Scientist: The target is sulfurtransferase complex subunit TusB from Candidatus Lokiarchaeota, with this sequence: MQEKKKIVYLYGFSHTNDAKFDILFEIIQEHSQLNIDMIIIFLHDGVIGTSKRTLTTEKLRNLLNLPISVYALIPDIKARGMDPKTLNDKVKGIGYDQLVDVLVESEKIVSWM

The starting minibinder is: NDDDDDDDDHGSDQRFLRRILRLFREVIKDKGADQDAVHTFLELVILALEIINGDDDDEDDVRDKLEDKRDENKDNEDIQEVIELILDFVDDQ

The two are predicted to dock like this:
Amino acid sequence: MQEKKKIVYLYGFSHTNDAKFDILFEIIQEHSQLNIDMIIIFLHDGVIGTSKRTLTTEKLRNLLNLPISVYALIPDIKARGMDPKTLNDKVKGIGYDQLVDVLVESEKIVSWM
Amino acid sequence: NDDDDDDDDHGSDQRFLRRILRLFREVIKDKGADQDAVHTFLELVILALEIINGDDDDEDDVRDKLEDKRDENKDNEDIQEVIELILDFVDDQ
Repeated sequence: MQEKKKIVYLYGFSHTNDAKFDILFEIIQEHSQLNIDMIIIFLHDGVIGTSKRTLTTEKLRNLLNLPISVYALIPDIKARGMDPKTLNDKVKGIGYDQLVDVLVESEKIVSWM
Repeated sequence: NDDDDDDDDHGSDQRFLRRILRLFREVIKDKGADQDAVHTFLELVILALEIINGDDDDEDDVRDKLEDKRDENKDNEDIQEVIELILDFVDDQ
């Protein structure tokens, strides 16, 4: 029995960049139907909007309802004056150690930065 | 010669990336590691991914970015090592 493939997307654009976010959503939705573990890691400006203290966009809400793993890099959250304790319940804050573990364990890494 | 998507070319990209990630892990685990240095290393990992994916358009621009980071981080041997690995990979493309 084969283990599921893991694909990681590093996403660093603000969620107001609608065109790129829409493309990301379509890719993730399609691959999540193919028995592939889809992982999104928000970093840089991609961490903006992941707090439950801000209005969650409809697009992010739809993404978070997919059967995927969603992470946000805590150093980038803090660098932008955000509080990691306020992350959306479906977004897990990770440090650099966990980031490297996820990257090493994946079969493919795609960077949208 | 060979078609695109040769397994040897794909294996070379994976070996390059694995080597960079291994260096990154060692830097993160160093108790004395400067957090600015760790962030710089992450930026270099992202650049390496962009090179592998063919997202870089101009080899000279990539070299300029790497040389700037090398100059900014002269005292960090781990950052120097990963920059040289990326430059060597670019030269082999």

Colleague: The structures and binding effects are all model predictions, so experiments might show something different.

Scientist: The first mutant gives the binder glutamine in place of Glu50 and lysine in place of Asn53, both in helix 2. Would that count as affinity maturation?

Colleague: Yes, predicted affinity improves, making this the best design so far. The old residues only graze the target. Now both lie against its Ile109, with Gln50 hydrogen-bonding to that residue's backbone and Lys53 to the backbone of target Leu103, Val104 and Ser106. Lysine's positive tip probably suits the carbonyls exposed where a helix ends. The binder also shifts, its Leu21 moving from target Leu103 and Val104 to Val100, so neither swap gets sole credit.

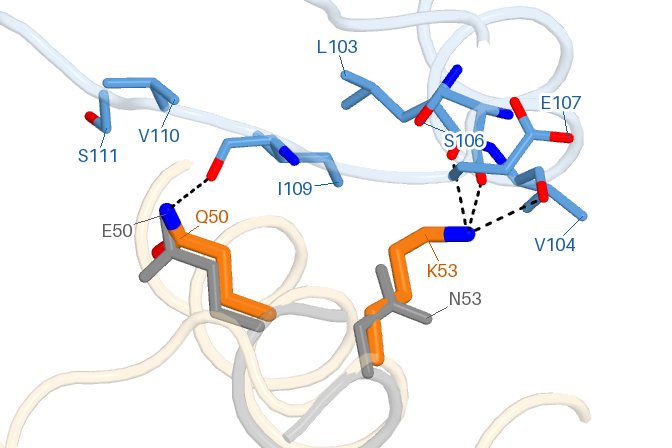
Gln50 and Lys53 near target Leu103, Val104, Ser106 and Ile109, with the old binder laid onto the new pose, old side chains gray, new ones orange and target residues blue. Here and below, any dashes link polar atoms that lie close in one sampled model; a bond that most other predictions lack is treated as absent in the text.

Scientist: Does phenylalanine in place of the binder's His39, in helix 2, make the association less stable?

Colleague: No, the modelled association becomes more stable, and the swap is kept. Histidine touches and hydrogen-bonds to target His44. Phenylalanine gives up the bond but rests against both His44 and Met113, so the extra nonpolar contact seems to be worth more.

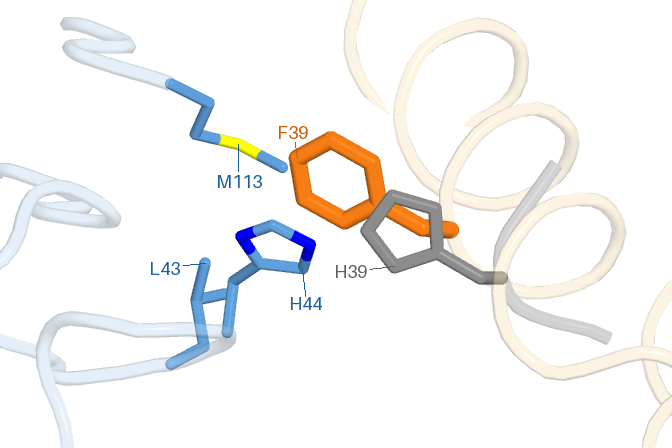
Phenylalanine in place of His39, beside target Leu43, His44 and Met113.

Scientist: Should phenylalanine in place of Glu43, with glutamate in place of Asp55, go into the binder's affinity-maturation round?

Colleague: They're optional, as predicted binding is about the same, and neither is carried forward. Position 43, in helix 2, only brushes target Met113 either way. In the following loop, Glu55 preserves aspartate's contact with target Lys108 and its hydrogen bond to the Ile109 backbone. It also leans on Ile109, to no evident benefit.

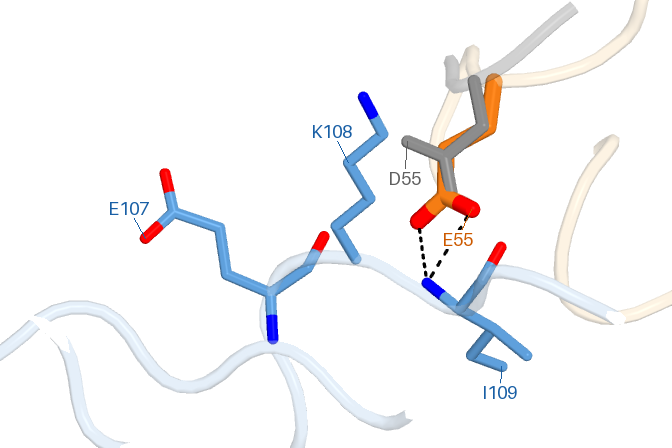
Glutamate in place of Asp55, beside target Lys108 and Ile109.

Scientist: Would isoleucine in place of Phe39 and tyrosine in place of Asp55 mature the binder's affinity?

Colleague: No, predicted affinity erodes sharply. Ile39 makes no lasting contact, where phenylalanine reaches target His44 and Met113. Tyr55 lies against target Lys108 and Ile109 but lacks the backbone hydrogen bond, along with a negative charge that may suit the lysine. Either loss could be responsible.

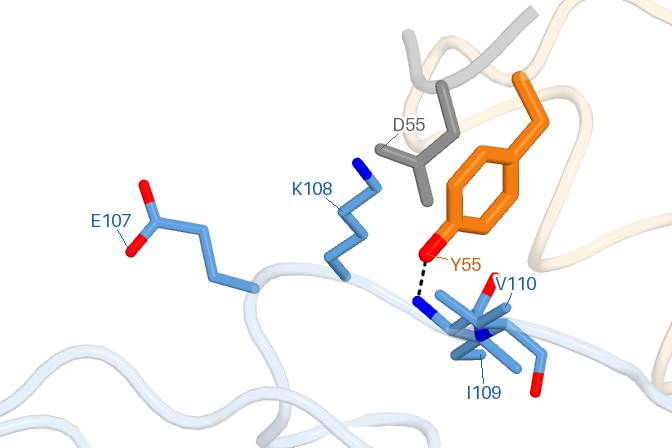
Tyrosine in place of Asp55, beside target Lys108 and Ile109.

Scientist: Do methionine in place of Leu49 and glutamate in place of Lys53, both in the binder's helix 2, destabilize the association?

Colleague: Yes, it is predicted to be far less stable. Leu49 sits against target Leu103 and Ile109, whereas methionine only skims Ile109. Glu53 loses lysine's backbone bonds, as expected of a carboxylate, which cannot donate hydrogen bonds to carbonyls. The binder shifts, and its Gln50 lets go of the Ile109 backbone too.

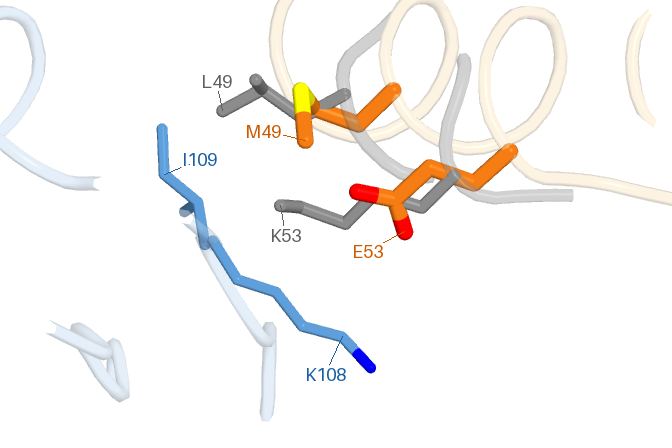
Met49 and Glu53 near target Lys108 and Ile109, with the old binder laid onto the new pose.

Scientist: Should the binder take alanine in place of Gly11 and tyrosine in place of Phe39 into maturation?

Colleague: No, the pair seems to undermine predicted binding. Position 11, in helix 1, has no steady contact before or after. Tyr39 touches and hydrogen-bonds to target Asp76 but leaves His44 and Met113. Its hydroxyl may draw the ring away from a better spot, though an indirect effect of Ala11 remains possible.

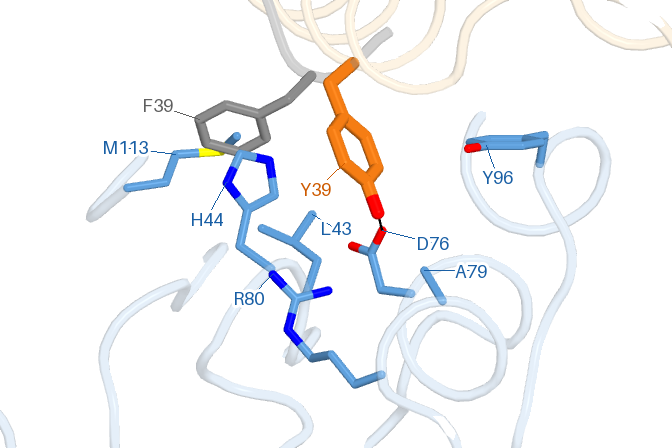
Tyrosine in place of Phe39, among target His44, Asp76 and Met113.

Scientist: Are glutamate in place of Leu42 and arginine in place of Glu43 affinity-maturing changes for the binder?

Colleague: No, predicted affinity falls steeply, and the binder can't be placed reliably. Beforehand, Leu42 in helix 2 rests on target Leu99, while Glu43 hardly reaches Met113. Putting a charge against that leucine is a plausible cost, but there are no trustworthy new contacts to confirm it.

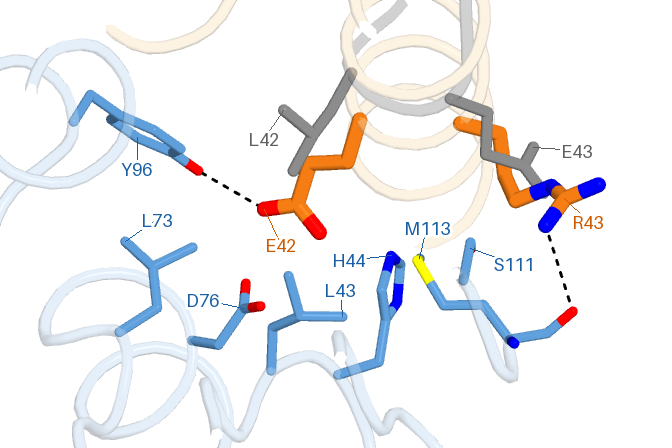
Glutamate in place of Leu42 and arginine in place of Glu43, near target His44, Tyr96 and Met113.

Scientist: Is the complex less stable with tyrosine in place of the binder's Leu21 and methionine in place of its Phe39?

Colleague: Yes, much less stable in the prediction. Tyr21, in helix 1, meets target Val100 just as leucine does. Met39 holds on to target His44 but loses Met113, which the binder's Glu43 now contacts. A flexible chain may replace the flat ring poorly, or tyrosine may be too bulky, but these modest contact changes don't fully explain the drop.

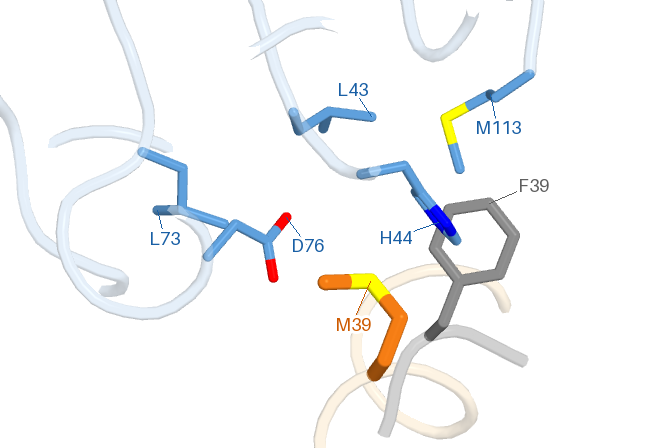
Methionine in place of Phe39, beside target His44 and Met113.

Scientist: Do valine in place of Gln35 and valine in place of Ile46, both in the binder's helix 2, belong in the maturation round?

Colleague: Yes, together they boost predicted binding, giving a new best design so far. Gln35 only grazes target Ala79, while valine nestles against Pro75 and Ala79, a good nonpolar match. Val46 retains target Leu10 but gives up Met113. The binder's Leu42 picks up Met113 and its Phe39 gains Leu43, although its Phe24 loses Tyr96. The smaller side chains may let the helix settle more snugly.

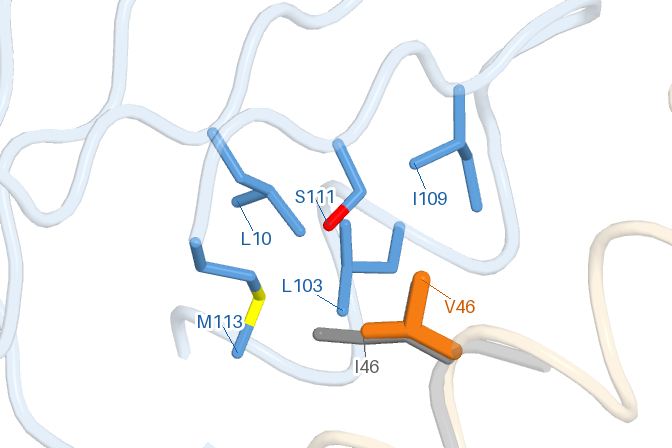
Valine in place of Ile46, near target Leu10 and Met113.

Scientist: Would leucine in place of Phe39 and phenylalanine in place of Gln50 mature this binder further?

Colleague: No, predicted affinity erodes badly, and no dependable binding position emerges. The swaps remove the ring that covers target Leu43, His44 and Met113 and the amide that bonds to the Ile109 backbone. Leucine is smaller than that ring, and a phenylalanine side chain can't form that bond, so both may contribute.

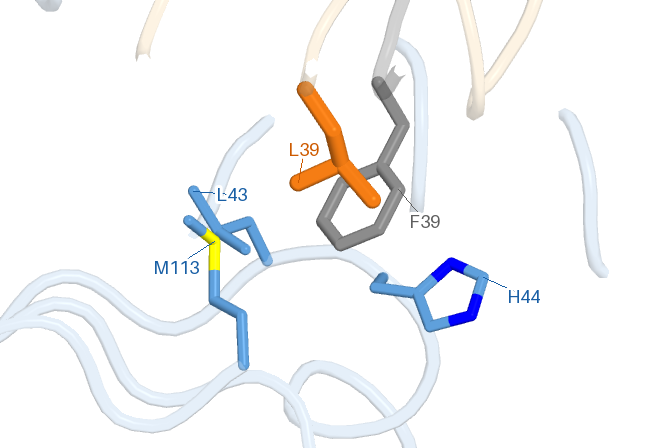
Leucine in place of Phe39, near target Leu43, His44 and Met113.

Scientist: Do leucine in place of the binder's Asp55 and lysine in place of its Arg63 make the association less stable?

Colleague: Yes, predicted stability drops greatly, leaving the binder's placement uncertain. Arg63, in helix 3, has no steady target contact, whereas Asp55 touches target Lys108 and bonds to the Ile109 backbone. Losing that polar group is the likelier cause, though the swaps aren't separated.

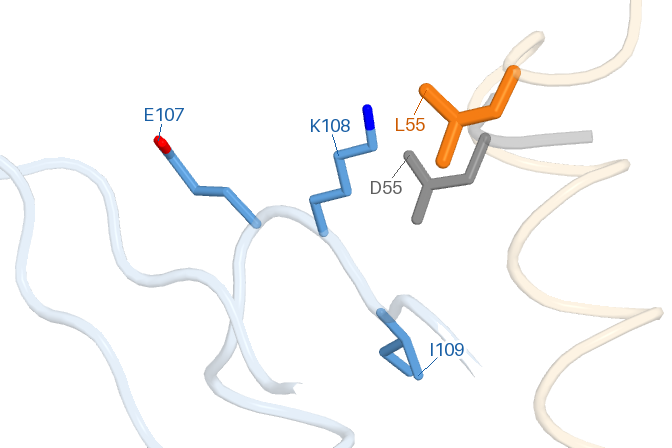
Leucine in place of Asp55, near target Lys108 and Ile109, with the mutant laid onto the earlier design's pose.

Scientist: Should alanine in place of Val82 and asparagine in place of Gln93 join the binder's maturation round?

Colleague: They're optional, since computed binding seems unaffected, and the best design so far stands. Neither position, one in helix 4 and the other at the chain's end, engages the target before or after.

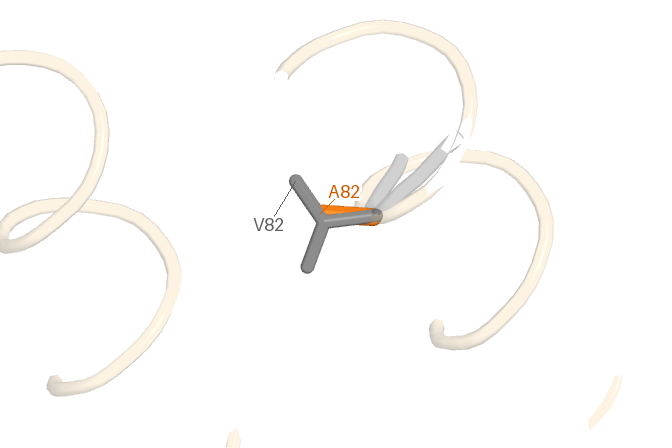
Alanine in place of Val82, with no target residue close enough to draw.

Scientist: Would isoleucine in place of both Gly54 and Asp78 count as maturing the binder?

Colleague: No, predicted affinity is far lower, with no reliable arrangement of the complex. Neither original residue steadily touches the target, so contacts don't explain it. Gly54 may allow a loop turn between the binder's Lys53 and Asp55 that branched isoleucine resists, or Ile78 may disturb helix 4.

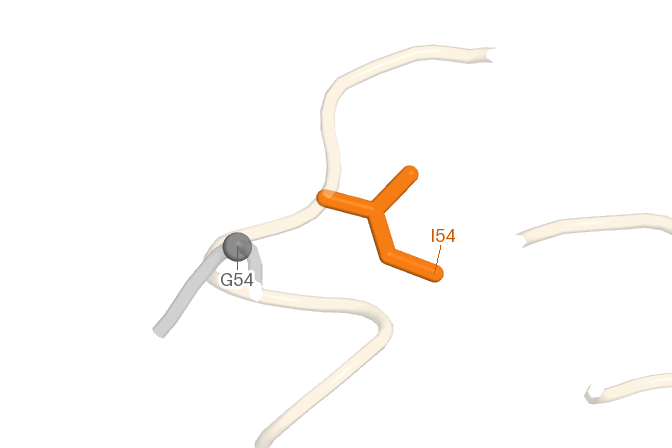
Isoleucine in place of Gly54, laid onto the earlier design's pose, with no target residue close enough to draw.

Scientist: Do tyrosine in place of Phe39 and proline in place of Leu49 loosen the binder's association?

Colleague: Yes, it is predicted to be much less stable, and where the binder sits becomes unclear. Tyr39 already features in a weaker mutant. Proline removes the leucine lying against target Leu103 and Ile109 and, lacking a backbone amide hydrogen, may also distort helix 2.

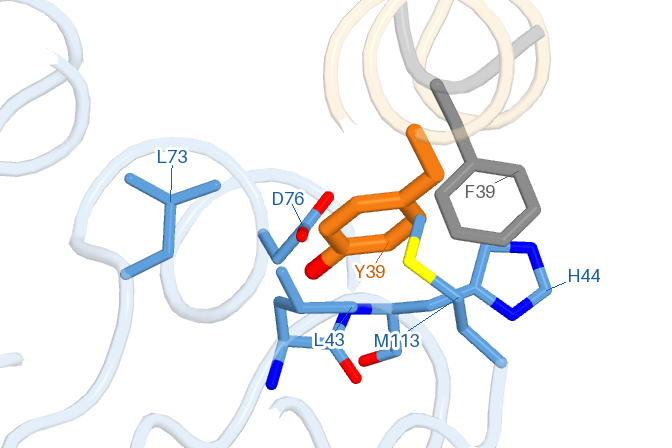
Tyrosine in place of Phe39, near target His44, Asp76 and Met113, with the mutant laid onto the earlier design's pose.

Scientist: Should leucine in place of Phe24 and arginine in place of Lys53 go into the binder's maturation?

Colleague: No, they seem to undermine predicted binding severely. In helix 1, Leu24 scarcely reaches target Val100, which phenylalanine rests on. Arg53 keeps the backbone bonds and adds one to target Ser106, but leaves Ile109. The binder's Leu21 also loses Val100, and its Leu49 loses Leu103. Preserved hydrogen bonds apparently can't make up for thinner nonpolar packing.

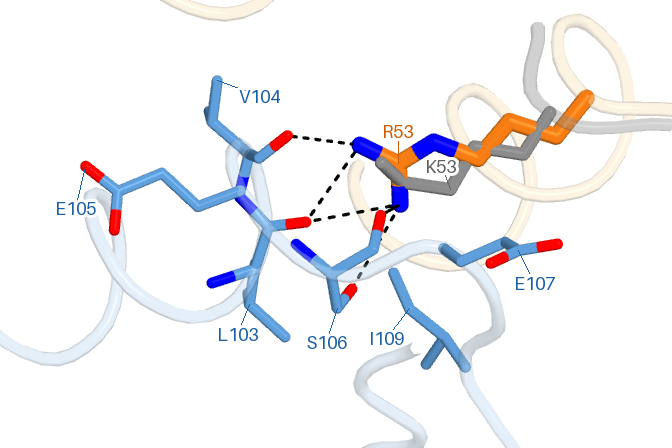
Arginine in place of Lys53, beside target Leu103, Val104, Ser106 and Ile109.

Scientist: Are alanine in place of Val38 and methionine in place of Gln50, in the binder's helix 2, affinity-maturing?

Colleague: No, they erode predicted affinity. Ala38 still meets target Tyr96, though with less side chain to offer, and the binder's Phe24 regains that tyrosine. Met50 lies against target Ile109 without glutamine's backbone hydrogen bond. Either the missing bond or the lost bulk could account for it.

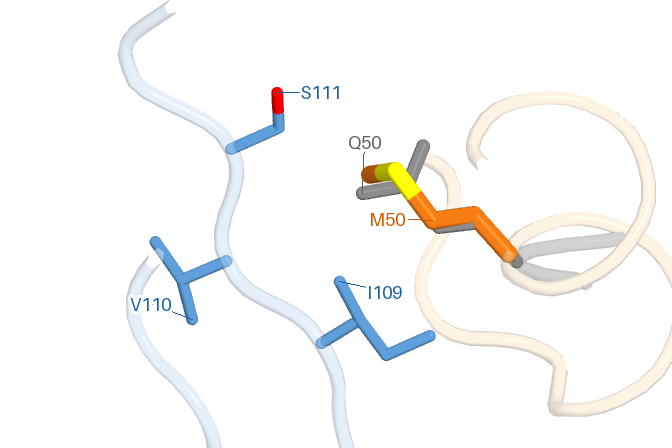
Methionine in place of Gln50, beside target Ile109, Val110 and Ser111.

Scientist: Does the association become less stable with methionine in place of the binder's Glu43 and tyrosine in place of its Leu49?

Colleague: Yes, the modelled complex is far less stable. Met43 makes fuller contact with target Met113, but Tyr49 keeps only Ile109, losing Leu103. The binder's Val46 comes off target Leu10, and its Lys53 loses the backbone bonds to Leu103 and Val104. The larger ring may be wedging helix 2 away.

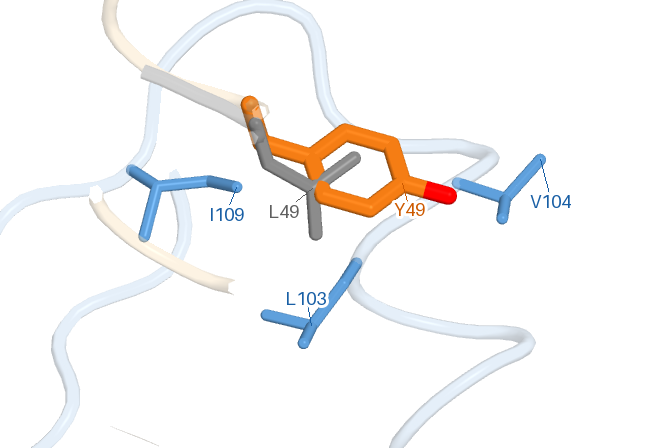
Tyrosine in place of Leu49, near target Leu103, Val104 and Ile109.

Scientist: Which design comes out best overall?

Colleague: The one combining Val35, Phe39, Val46, Gln50 and Lys53. It is predicted to bind far better than the start, with a confidently modelled interface: NDDDDDDDDHGSDQRFLRRILRLFREVIKDKGADVDAVFTFLELVVLALQIIKGDDDDEDDVRDKLEDKRDENKDNEDIQEVIELILDFVDDQ

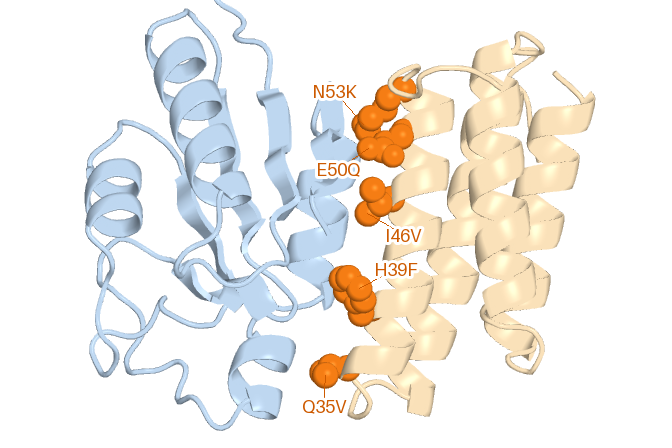
The final complex, with the target pale blue, the binder pale orange and side chains that differ from the start as orange spheres.

Scientist: So what does this target want from a binder?

Colleague: The predictions favor a closely fitted nonpolar face along helix 2. Binder Val35 meets target Pro75 and Ala79, Val38 meets Tyr96, Leu42 meets Leu99 and Met113, Val46 meets Leu10, and Leu49 meets Leu103 and Ile109. The only swap tested alone supports phenylalanine at 39, over target Leu43, His44 and Met113. From helix 1, Leu21 and Phe24 cover target Val100, and Ile28 covers Tyr96.

Beside that face, they favor polar groups that bond to the target's backbone: Lys53 for Leu103, Val104 and Ser106, and Gln50 plus an acidic residue at 55 for Ile109.

The warnings are less certain because they come from paired swaps. The predictions disfavor replacing Phe39 or Leu49, shrinking Phe24, putting a charge at 42, reversing the charge at 53, and placing hydrophobic side chains at 50, 54 or 55.